Residue replacements in a minibinder against a DUF2344 domain-containing protein

The target was a DUF2344 domain-containing protein with the sequence: MFKVRIKFEKNEYSAYISHLDLMNTLQRSLVRAKLPVRYTEGFNPHIYLSILVPLSTGYQSQCELADFDLTTDTLPEDLAHRLNGVLPHGLRVLEVGQASRPVNQIAFCGYEVHYSSPWDASIPALFEGEVKILKHSKRGDREVVLGDYVRSLEFFPEREGFCCRCVLKAGDDPLNPSYITDILRFHDKIEREDRPLYVRQSILDGEGKDFFQIGKGK

The starting minibinder had the sequence: SKEEERLRRILRITQAFLRAVSYVAKLFEEKVEEGLDEEDIEDFIFALRRLYKLFRRDVEEELSR

A model of the two together, with the target as the first chain:
């Protein structure tokens, strides 16, 4: 049995797919690609499939990770090509590897958030010092310090608007980049109609290196 | 023919767009069950407007070839 990990893209056409529909789409695509996948046991078997890091609906990504098992002991060289031949437009396998690295080693996610509002040079100053935010949970809200969740945070003017490039805490107590948007909106640095475009660019380990390991059987 | 190939590409773009709209519609229906507010409606309109803009651009690129 070979444990497979794929890195795949979600573009703007696929950004609003639900988690359930994404799971179903990937499972159906694995069948259509005729890959020898492992199924769950019982009377309603499903392909063993997990998505490693949840992504908010409406977000794009260059780095989504999914794991599944093959019943064979080897990784087909053409797996990405076969999946990409059957995946719907907006989902595309970028890289294929072995699922040997434990999920709990994921520590950060990198994002780019694109705003259409004009660049304001005072924006970076908002994030200097101790910035407190109200983090939401099912048990209620709690005040936290933004800096405890931010590995890096940078802003860049763009031809139309500006971009925030950030690396944020992931795992069991993650920070969604929408909190950066909330701070900008609270300080009137973006227009009220500005609906940012969120793109996850990377999934990283505790050292800030790419968690994904390309096709290493050796 | 070249015209048939162009039409097939436009068909694929159109199918991708319609699928994307169905994702947004399903999300909106779930929000109706939870209770809509004005911001939810604005998010829905934004998503559809963005998808239409993308679709229009992709089709226009094919028509200009």
């Amino acid at each position: 049995m070979f444990k497979v990990r794929i890195k795949f893209e979600k573009n703007e056409y696929s950004a609003y797919i639900s988690h359930l529909d994404l799971m179903n789409t990937l499972q159906r695509s694995l069948v259509r690609a005729k890959l020898p996948v492992r199924y769950t046991e019982g009377f309603n078997p499903h392909i063993y499939l997990s998505i490693l890091v949840p992504l908010s609906t409406g977000y794009q990504s260059q780095c989504e990770l999914a794991d599944f098992d093959l019943t064979t002991d080897t990784l087909p060289e053409d797996l990405a090509h076969r999946l990409n031949g059957v995946l719907p437009h907006g989902l595309r396998v970028l890289e294929v590897g072995q699922a040997s690295r434990p999920v709990n080693q994921i520590a950060f996610c990198g994002y780019e958030v694109h705003y259409s509002s004009p660049w304001d040079a005072s924006i970076p100053a908002l994030f200097e010092g101790e910035v407190k935010i109200l983090k939401h949970s099912k048990r209620g809200d709690r005040e936290v310090v933004l800096g405890d969740y931010v590995r890096s945070l940078e802003f860049f003017p763009e031809r139309e608007g500006f971009c925030c490039r950030c690396v944020l805490k992931a795992g069991d107590d993650p920070l969604n980049p929408s909190y950066i948007t909330d701070i900008l909106r609270f300080h009137d640095k973006i227009e009220r109609e500005d609906r940012p475009l969120y793109v996850r660019q990377s999934i990283l380990d505790g050292e800030g290196k790419d968690f994904f390991q390309i096709g290493k059987g050796k | 023919s070249k015209e048939e190939e162009r039409l097939r590409r436009i068909l694929r773009i159109t199918q991708a767009f319609l699928r994307a709209v169905s994702y947004v519609a399903k999300l909106f229906e779930e929000k109706v069950e939870e209770g809509l507010d004005e911001e939810d409606i604005e998010d829905f309109i934004f998503a559809l407007r963005r998808l239409y803009k993308l679709f229009r651009r992709d089709v226009e690129e094919e028509l200009s070839r």

All structures and binding changes were predicted computationally, and none was measured in an experiment.

The first variant had tryptophan in place of Ala20 and asparagine in place of Lys26, both in the binder's first helix. Ala20 had rested against target Tyr13, and Lys26 had formed a salt bridge with target Asp21. Grafting the pair onto the starting design greatly loosened its predicted grip. No reliable bound arrangement emerged, possibly because tryptophan could not fit the space that alanine had occupied.

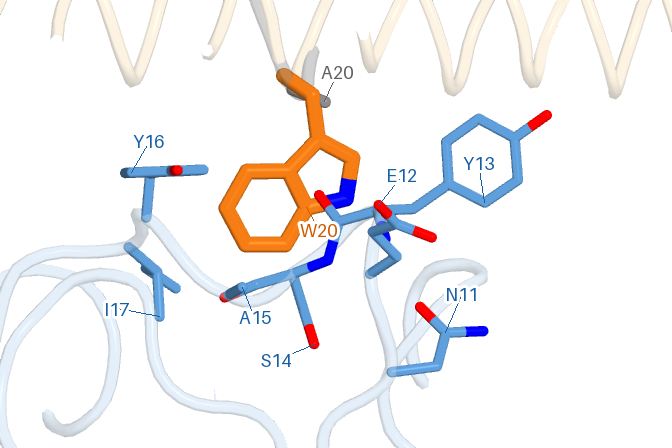
Tryptophan in place of Ala20 near target Tyr13 and Tyr16, overlaid on the earlier pose, with the old side chain gray, the new one orange and target residues blue. In every panel, a dashed line is a polar contact in that particular model; the description keeps to bonds found in a majority of the models.

The second variant had phenylalanine in place of Arg19 and, in the second helix, alanine in place of Phe46 and tyrosine in place of Arg50. Arg19 had grazed target Pro88 and His89, Phe46 had lain against target Arg195 and Leu197, and Arg50 had paired with target Glu12 while touching Leu197. Once these replacements were introduced, the modelled interaction weakened sharply. Phe19 made no consistent contact, Ala46 scarcely reached target Arg195, and Tyr50 met target Glu12 and Leu197 without a salt bridge. Lost bulk at position 46 and the missing Arg50 were both plausible causes.

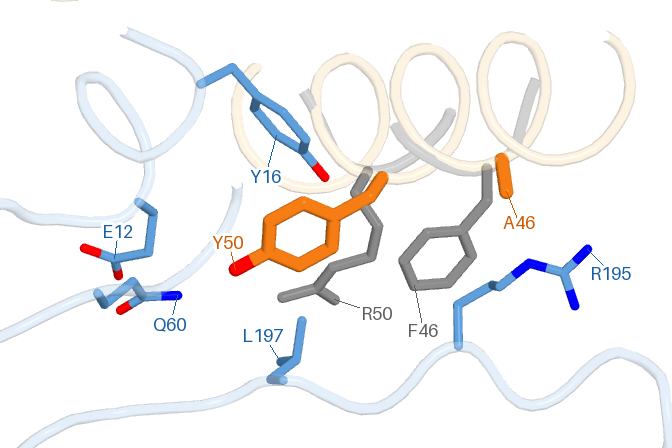
Tyrosine in place of Arg50 and alanine in place of Phe46, near target Glu12, Arg195 and Leu197.

Next came glycine in place of Ala20, beside target Tyr13, and tryptophan in place of Phe46, beside target Arg195 and Leu197. Their effect was to strengthen predicted binding, and this variant became the incumbent, the design on which further replacements were made. Trp46 lay against target Arg195. Gly20 only brushed target Tyr13, but binder Phe17 and Leu51 now packed against that ring, and binder Tyr23 reached target Ser14. Removing a methyl group may have let the helices settle closer, although neither replacement was tested alone.

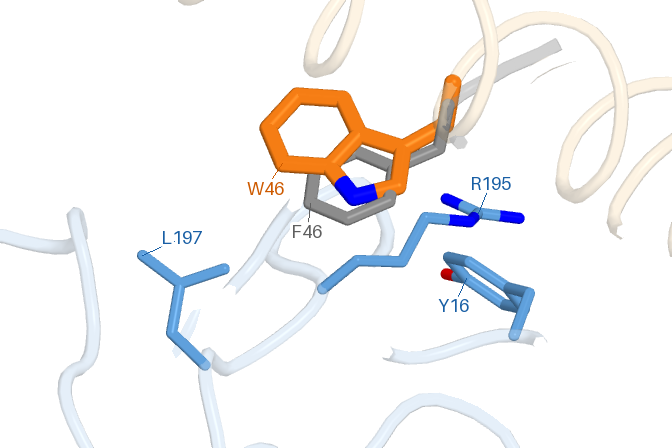
Tryptophan in place of Phe46, near target Arg195 and Leu197.

Phenylalanine in place of Leu54 was combined with leucine in place of Phe55 and threonine in place of Asp58. Leu54 had touched target Glu12 and Tyr13, with a backbone hydrogen bond to the latter. Phe55 had grazed that tyrosine, and Asp58 had hydrogen-bonded to it. Following these changes, the target was predicted to be bound far worse than by the incumbent. The binder could not be placed with confidence, perhaps because its fit around target Tyr13 was disrupted.

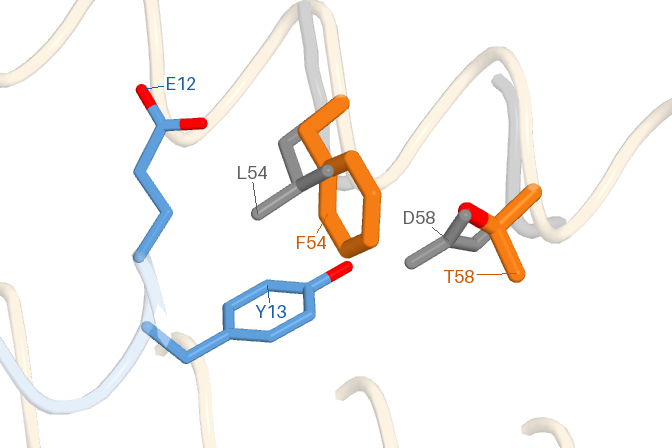
Phenylalanine in place of Leu54 and threonine in place of Asp58, overlaid on the earlier pose near target Glu12 and Tyr13.

Another variant had tyrosine in place of Asp43 and glutamate in place of Trp46, which had engaged target Arg195 through a salt bridge and packing, respectively. Grafting these onto the incumbent loosened its computed grip. Tyr43 met target Tyr16, and Glu46 still touched target Arg195. Binder Arg50 shifted from target Glu12 to Arg195, and binder Leu27 reached target Thr57. The relocated acid formed no salt bridge and apparently could not compensate for the lost charge pair and ring.

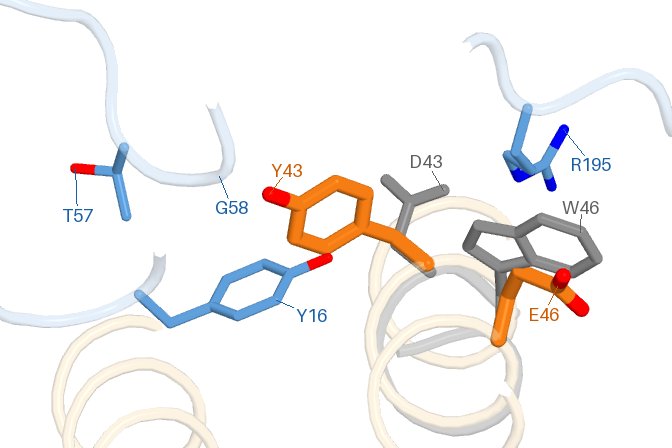
Tyrosine in place of Asp43 and glutamate in place of Trp46, near target Tyr16 and Arg195.

Leucine was then put in place of both Ile13 and Gly20, with methionine in place of Leu51. The first two had lightly touched target Tyr13, and Leu51 had packed against it. Once these were introduced, the predicted interaction weakened greatly, leaving no dependable pose. As with tryptophan earlier, crowding at position 20 was a likely contributor.

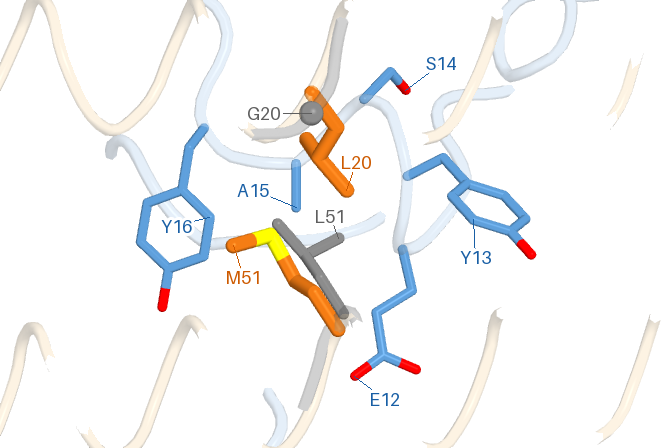
Leucine in place of Gly20 and methionine in place of Leu51, overlaid on the earlier pose near target Tyr13 and Tyr16.

The next variant carried leucine in place of Phe17, threonine in place of Lys26 and phenylalanine in place of Leu27. The old residues had contacted target Tyr13, Asp21 and Tyr16, respectively. The net effect was to leave predicted binding about as it was, and the incumbent was retained. Leu17 only skimmed target Tyr13 and Thr26 lacked the salt bridge, while Phe27 covered target Tyr16 and Thr57 and binder Asp58 gained packing against target Tyr13. Either the losses mattered little or the gains offset them.

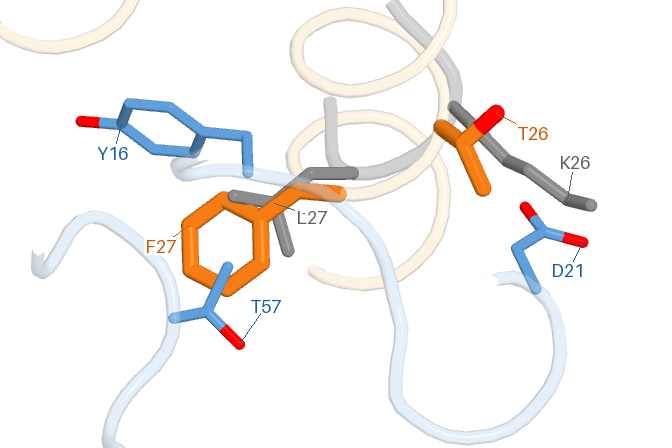
Phenylalanine in place of Leu27 and threonine in place of Lys26, near target Tyr16, Asp21 and Thr57.

Alanine in place of Lys26, the partner of target Asp21, was paired with lysine in place of Leu54, which had touched target Glu12 and Tyr13. Following these replacements, the target was expected to be bound about as well as by the incumbent, which stayed. Lys54 kept the packing, probably through its long aliphatic stem. The salt bridges from binder positions 26 and 50 to target Asp21 and Glu12 disappeared, suggesting that neither was essential.

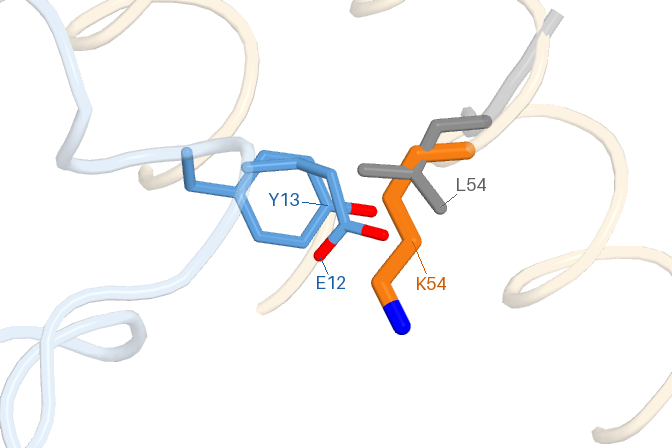
Lysine in place of Leu54, near target Glu12 and Tyr13.

A further variant had glutamine in place of Ile13, arginine in place of Tyr23 and glutamate in place of Asp58. Ile13 had brushed target Tyr13, Asp58 had hydrogen-bonded to it, and Tyr23 had spanned target Ser14, Tyr16 and Ile17. Grafting the set onto the incumbent severely loosened its modelled grip, and the binder's position became uncertain. A charged side chain may have suited the largely nonpolar patch beneath Tyr23 poorly.

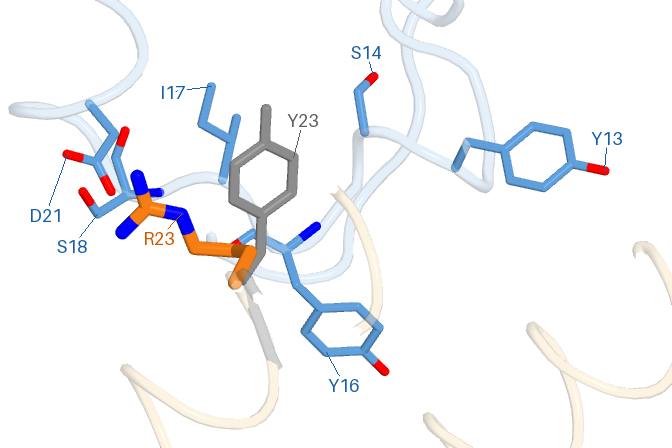
Arginine in place of Tyr23, overlaid on the earlier pose near target Ser14, Tyr16 and Ile17.

Isoleucine in place of Ala16 came with tyrosine in place of Glu42 and methionine in place of Asp58. Ala16 had touched target Tyr13 and His89, Glu42 had paired with target Arg195, and Asp58 had hydrogen-bonded to target Tyr13. Once these were introduced, the computed interaction weakened markedly. Ile16 kept the same neighbours, and Tyr42 hydrogen-bonded to target Arg192 and packed against Glu193 and Arg195. However, target Tyr13 lost its hydrogen bond from position 58 and its packing with binder Phe17, which may have outweighed the gains.

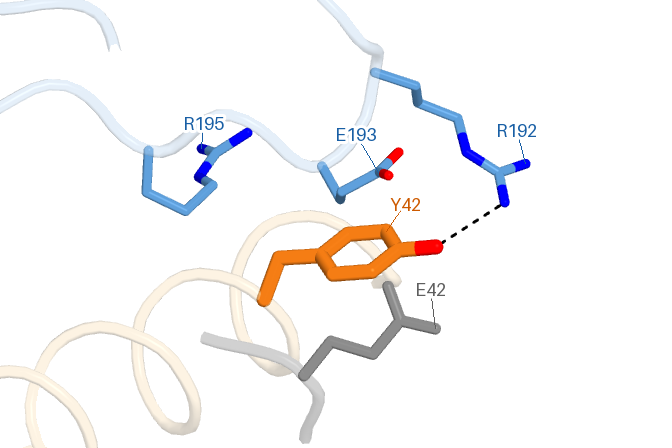
Tyrosine in place of Glu42, near target Arg192, Glu193 and Arg195.

Tyrosine in place of Arg50, which had contacted target Glu12 and Leu197, was next combined with phenylalanine in place of Leu51, a neighbour of target Tyr13. Their effect was to weaken predicted binding greatly. Tyr50 retained only target Leu197, while Phe51 met target Tyr13 and Tyr16. Binder Phe17 and Ala47 lost their packing on those tyrosines, and binder Glu42 lost its salt bridge. The larger Phe51 may have displaced its neighbours, although Tyr50 had now appeared in two much poorer variants.

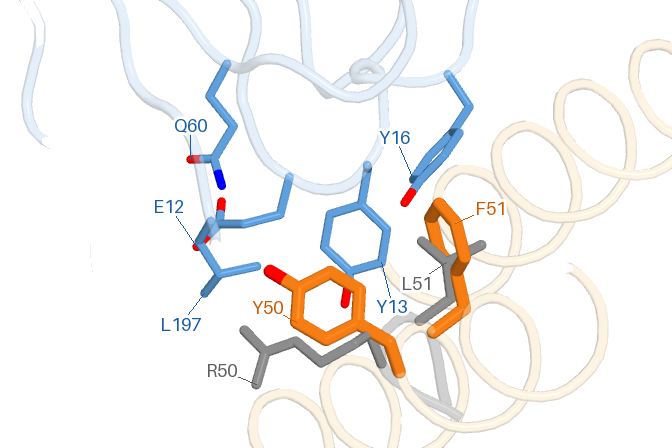
Tyrosine in place of Arg50 and phenylalanine in place of Leu51, near target Glu12, Tyr13, Tyr16 and Leu197.

The following variant had arginine in place of Leu7, glutamate in place of Arg12 and aspartate in place of Glu39. Leu7 had made no regular contact, while Arg12 and Glu39 had just reached target His89 and Arg195, respectively. After these changes, the target was predicted to be bound better, and the variant became the incumbent. Binder Arg7 and Glu12 gained no contacts, but Asp39 formed a salt bridge with target Arg192 as binder Glu42 lost its own with target Arg195. That exchange alone did not clearly explain the improvement.

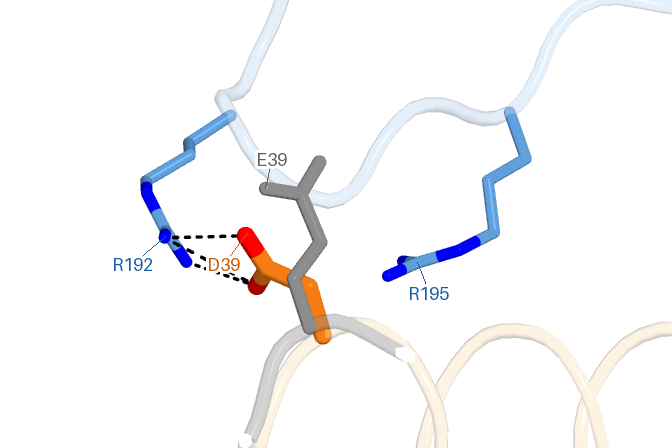
Aspartate in place of Glu39, near target Arg192 and Arg195.

Tyrosine in place of Arg19 was tested with arginine in place of Leu51 and lysine in place of Leu54. Arg19 had rested on target Pro88, both leucines on target Tyr13, and Leu54 also on target Glu12. Grafting these onto the incumbent greatly loosened its predicted grip, with no trustworthy pose. Because Lys54 had been tolerated earlier, the other replacements were likelier causes, particularly the charge introduced at nonpolar position 51.

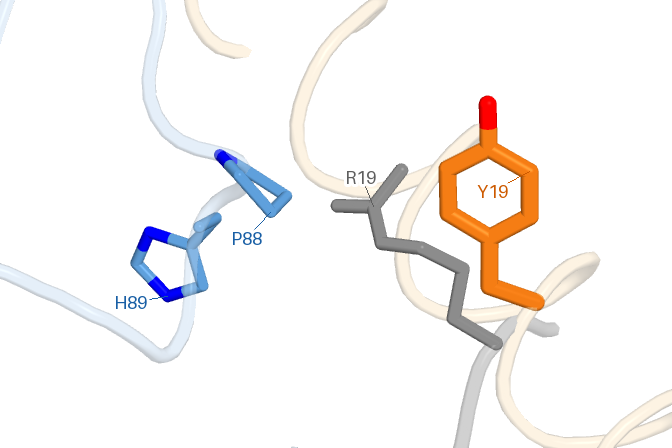
Tyrosine in place of Arg19, overlaid on the earlier pose near target Pro88 and His89.

Lysine in place of Phe17 accompanied tyrosine in place of both Asp39 and Leu51. Phe17 and Leu51 had packed against target Tyr13, and Asp39 had paired with target Arg192. Once these were introduced, the modelled interaction weakened drastically. No confident arrangement was available to interpret, but added charge and bulk around target Tyr13 and the lost acid could each have contributed.

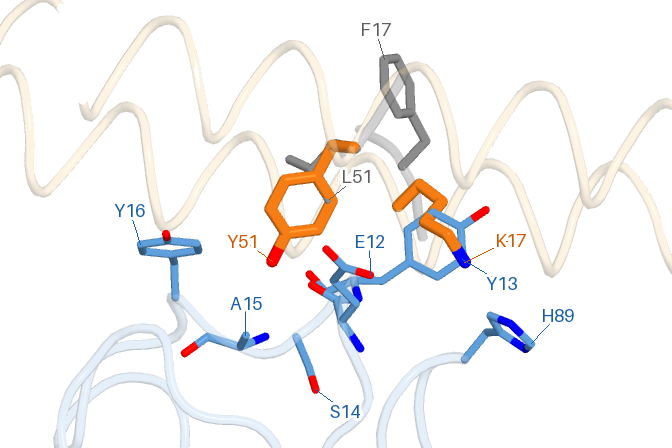
Tyrosine in place of Leu51 and lysine in place of Phe17, overlaid on the earlier pose near target Tyr13 and Tyr16.

Another variant had leucine in place of Glu42, lysine in place of Leu54 and alanine in place of Ser64. Glu42 had grazed target Arg195, Leu54 had touched target Glu12 and Tyr13, and Ser64 had made no lasting contact. Their effect was to strengthen predicted binding, and all were carried forward. Leu42 lay against target Arg192, Glu193 and Arg195, and Lys54 preserved the earlier packing. Binder Glu38 gained a salt bridge to target Arg192, while binder Arg50 left target Glu12. Closer packing along this target loop was a plausible explanation, although Leu42 was not tested alone.

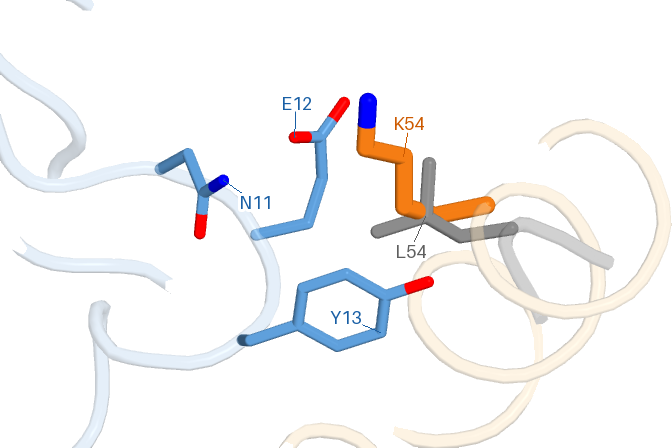
Lysine in place of Leu54, near target Asn11, Glu12 and Tyr13.

Isoleucine in place of Leu18 and lysine in place of the terminal Arg65 altered residues with no consistent target contact. Following these replacements, the target was expected to be bound about as well as by the incumbent, which was kept. Neither new residue engaged the target, which probably explained the similar result, although binder Phe17 lost its packing against target Tyr13.

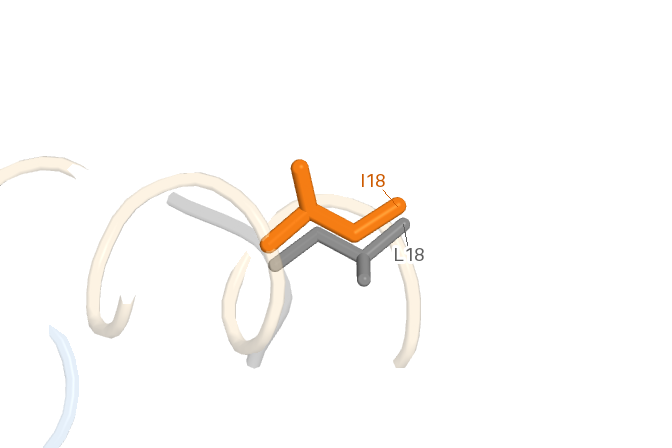
Isoleucine in place of Leu18, with no target residue close enough to be drawn.

Leucine in place of Asp39 was combined with arginine in place of Trp46. Asp39 had formed salt bridges with target Arg192 and Arg195. Trp46 had covered target Ser116 and Glu193 through Arg195, hydrogen-bonding to the Glu193 backbone. Grafting the pair onto the incumbent loosened its predicted grip. Both new residues touched only target Arg195, and binder Leu42 lost contact with target Arg192. The loop's arginines probably favored an acid and a broad ring over added positive charge.

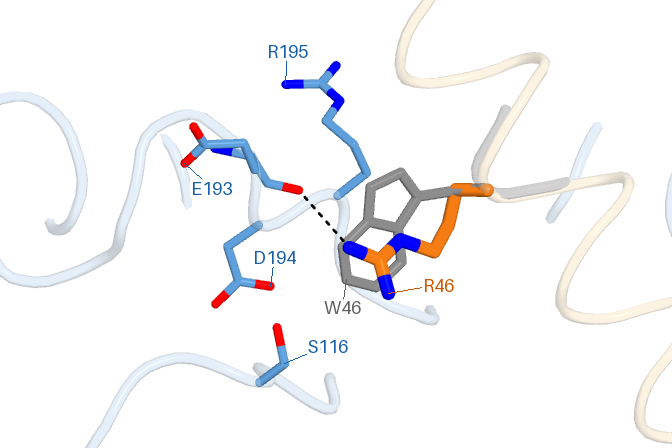
Arginine in place of Trp46, near target Ser116, Glu193, Asp194 and Arg195.

The best design overall carried Arg7, Glu12, Gly20, Asp39, Leu42, Trp46, Lys54 and Ala64. It had a confidently modelled interface and was predicted to bind far better than the starting design. Its sequence was: SKEEERRRRILEITQAFLRGVSYVAKLFEEKVEEGLDEDDILDFIWALRRLYKKFRRDVEEELAR

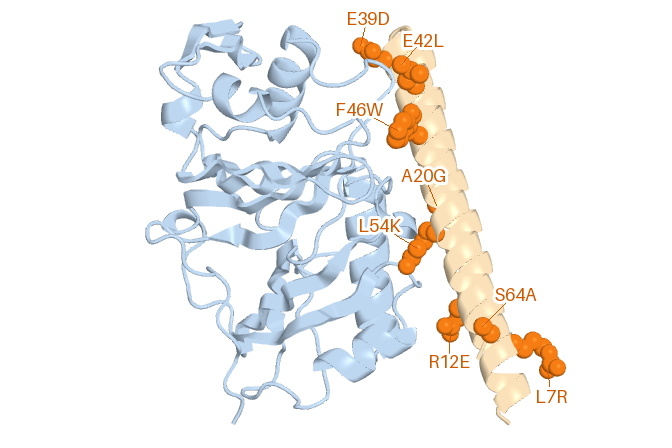
The whole final complex, with the target pale blue, the binder pale orange and side chains that differ from the start as orange spheres.

Taken together, the predictions favored a close fit around target Tyr13, with a very small residue at binder position 20, nonpolar packing from Ala16, Phe17 and Leu51, and a hydrogen bond from Asp58. Position 54 accepted leucine or lysine. Binder Tyr23, Val24, Leu27 and Ala47 covered target Tyr16. Facing the target loop from Arg192 to Arg195, the predictions favored acids at binder positions 38, 39 and 43, leucine at 42, tryptophan at 46 and arginine at 50. Salt bridges to target Glu12 and Asp21 appeared dispensable. Although replacements were always tested in groups, the predictions argued against bulk at position 20, loss of the rings at 23 or 46, tyrosine at 50, aromatic or charged residues at 51, and removal of Asp58.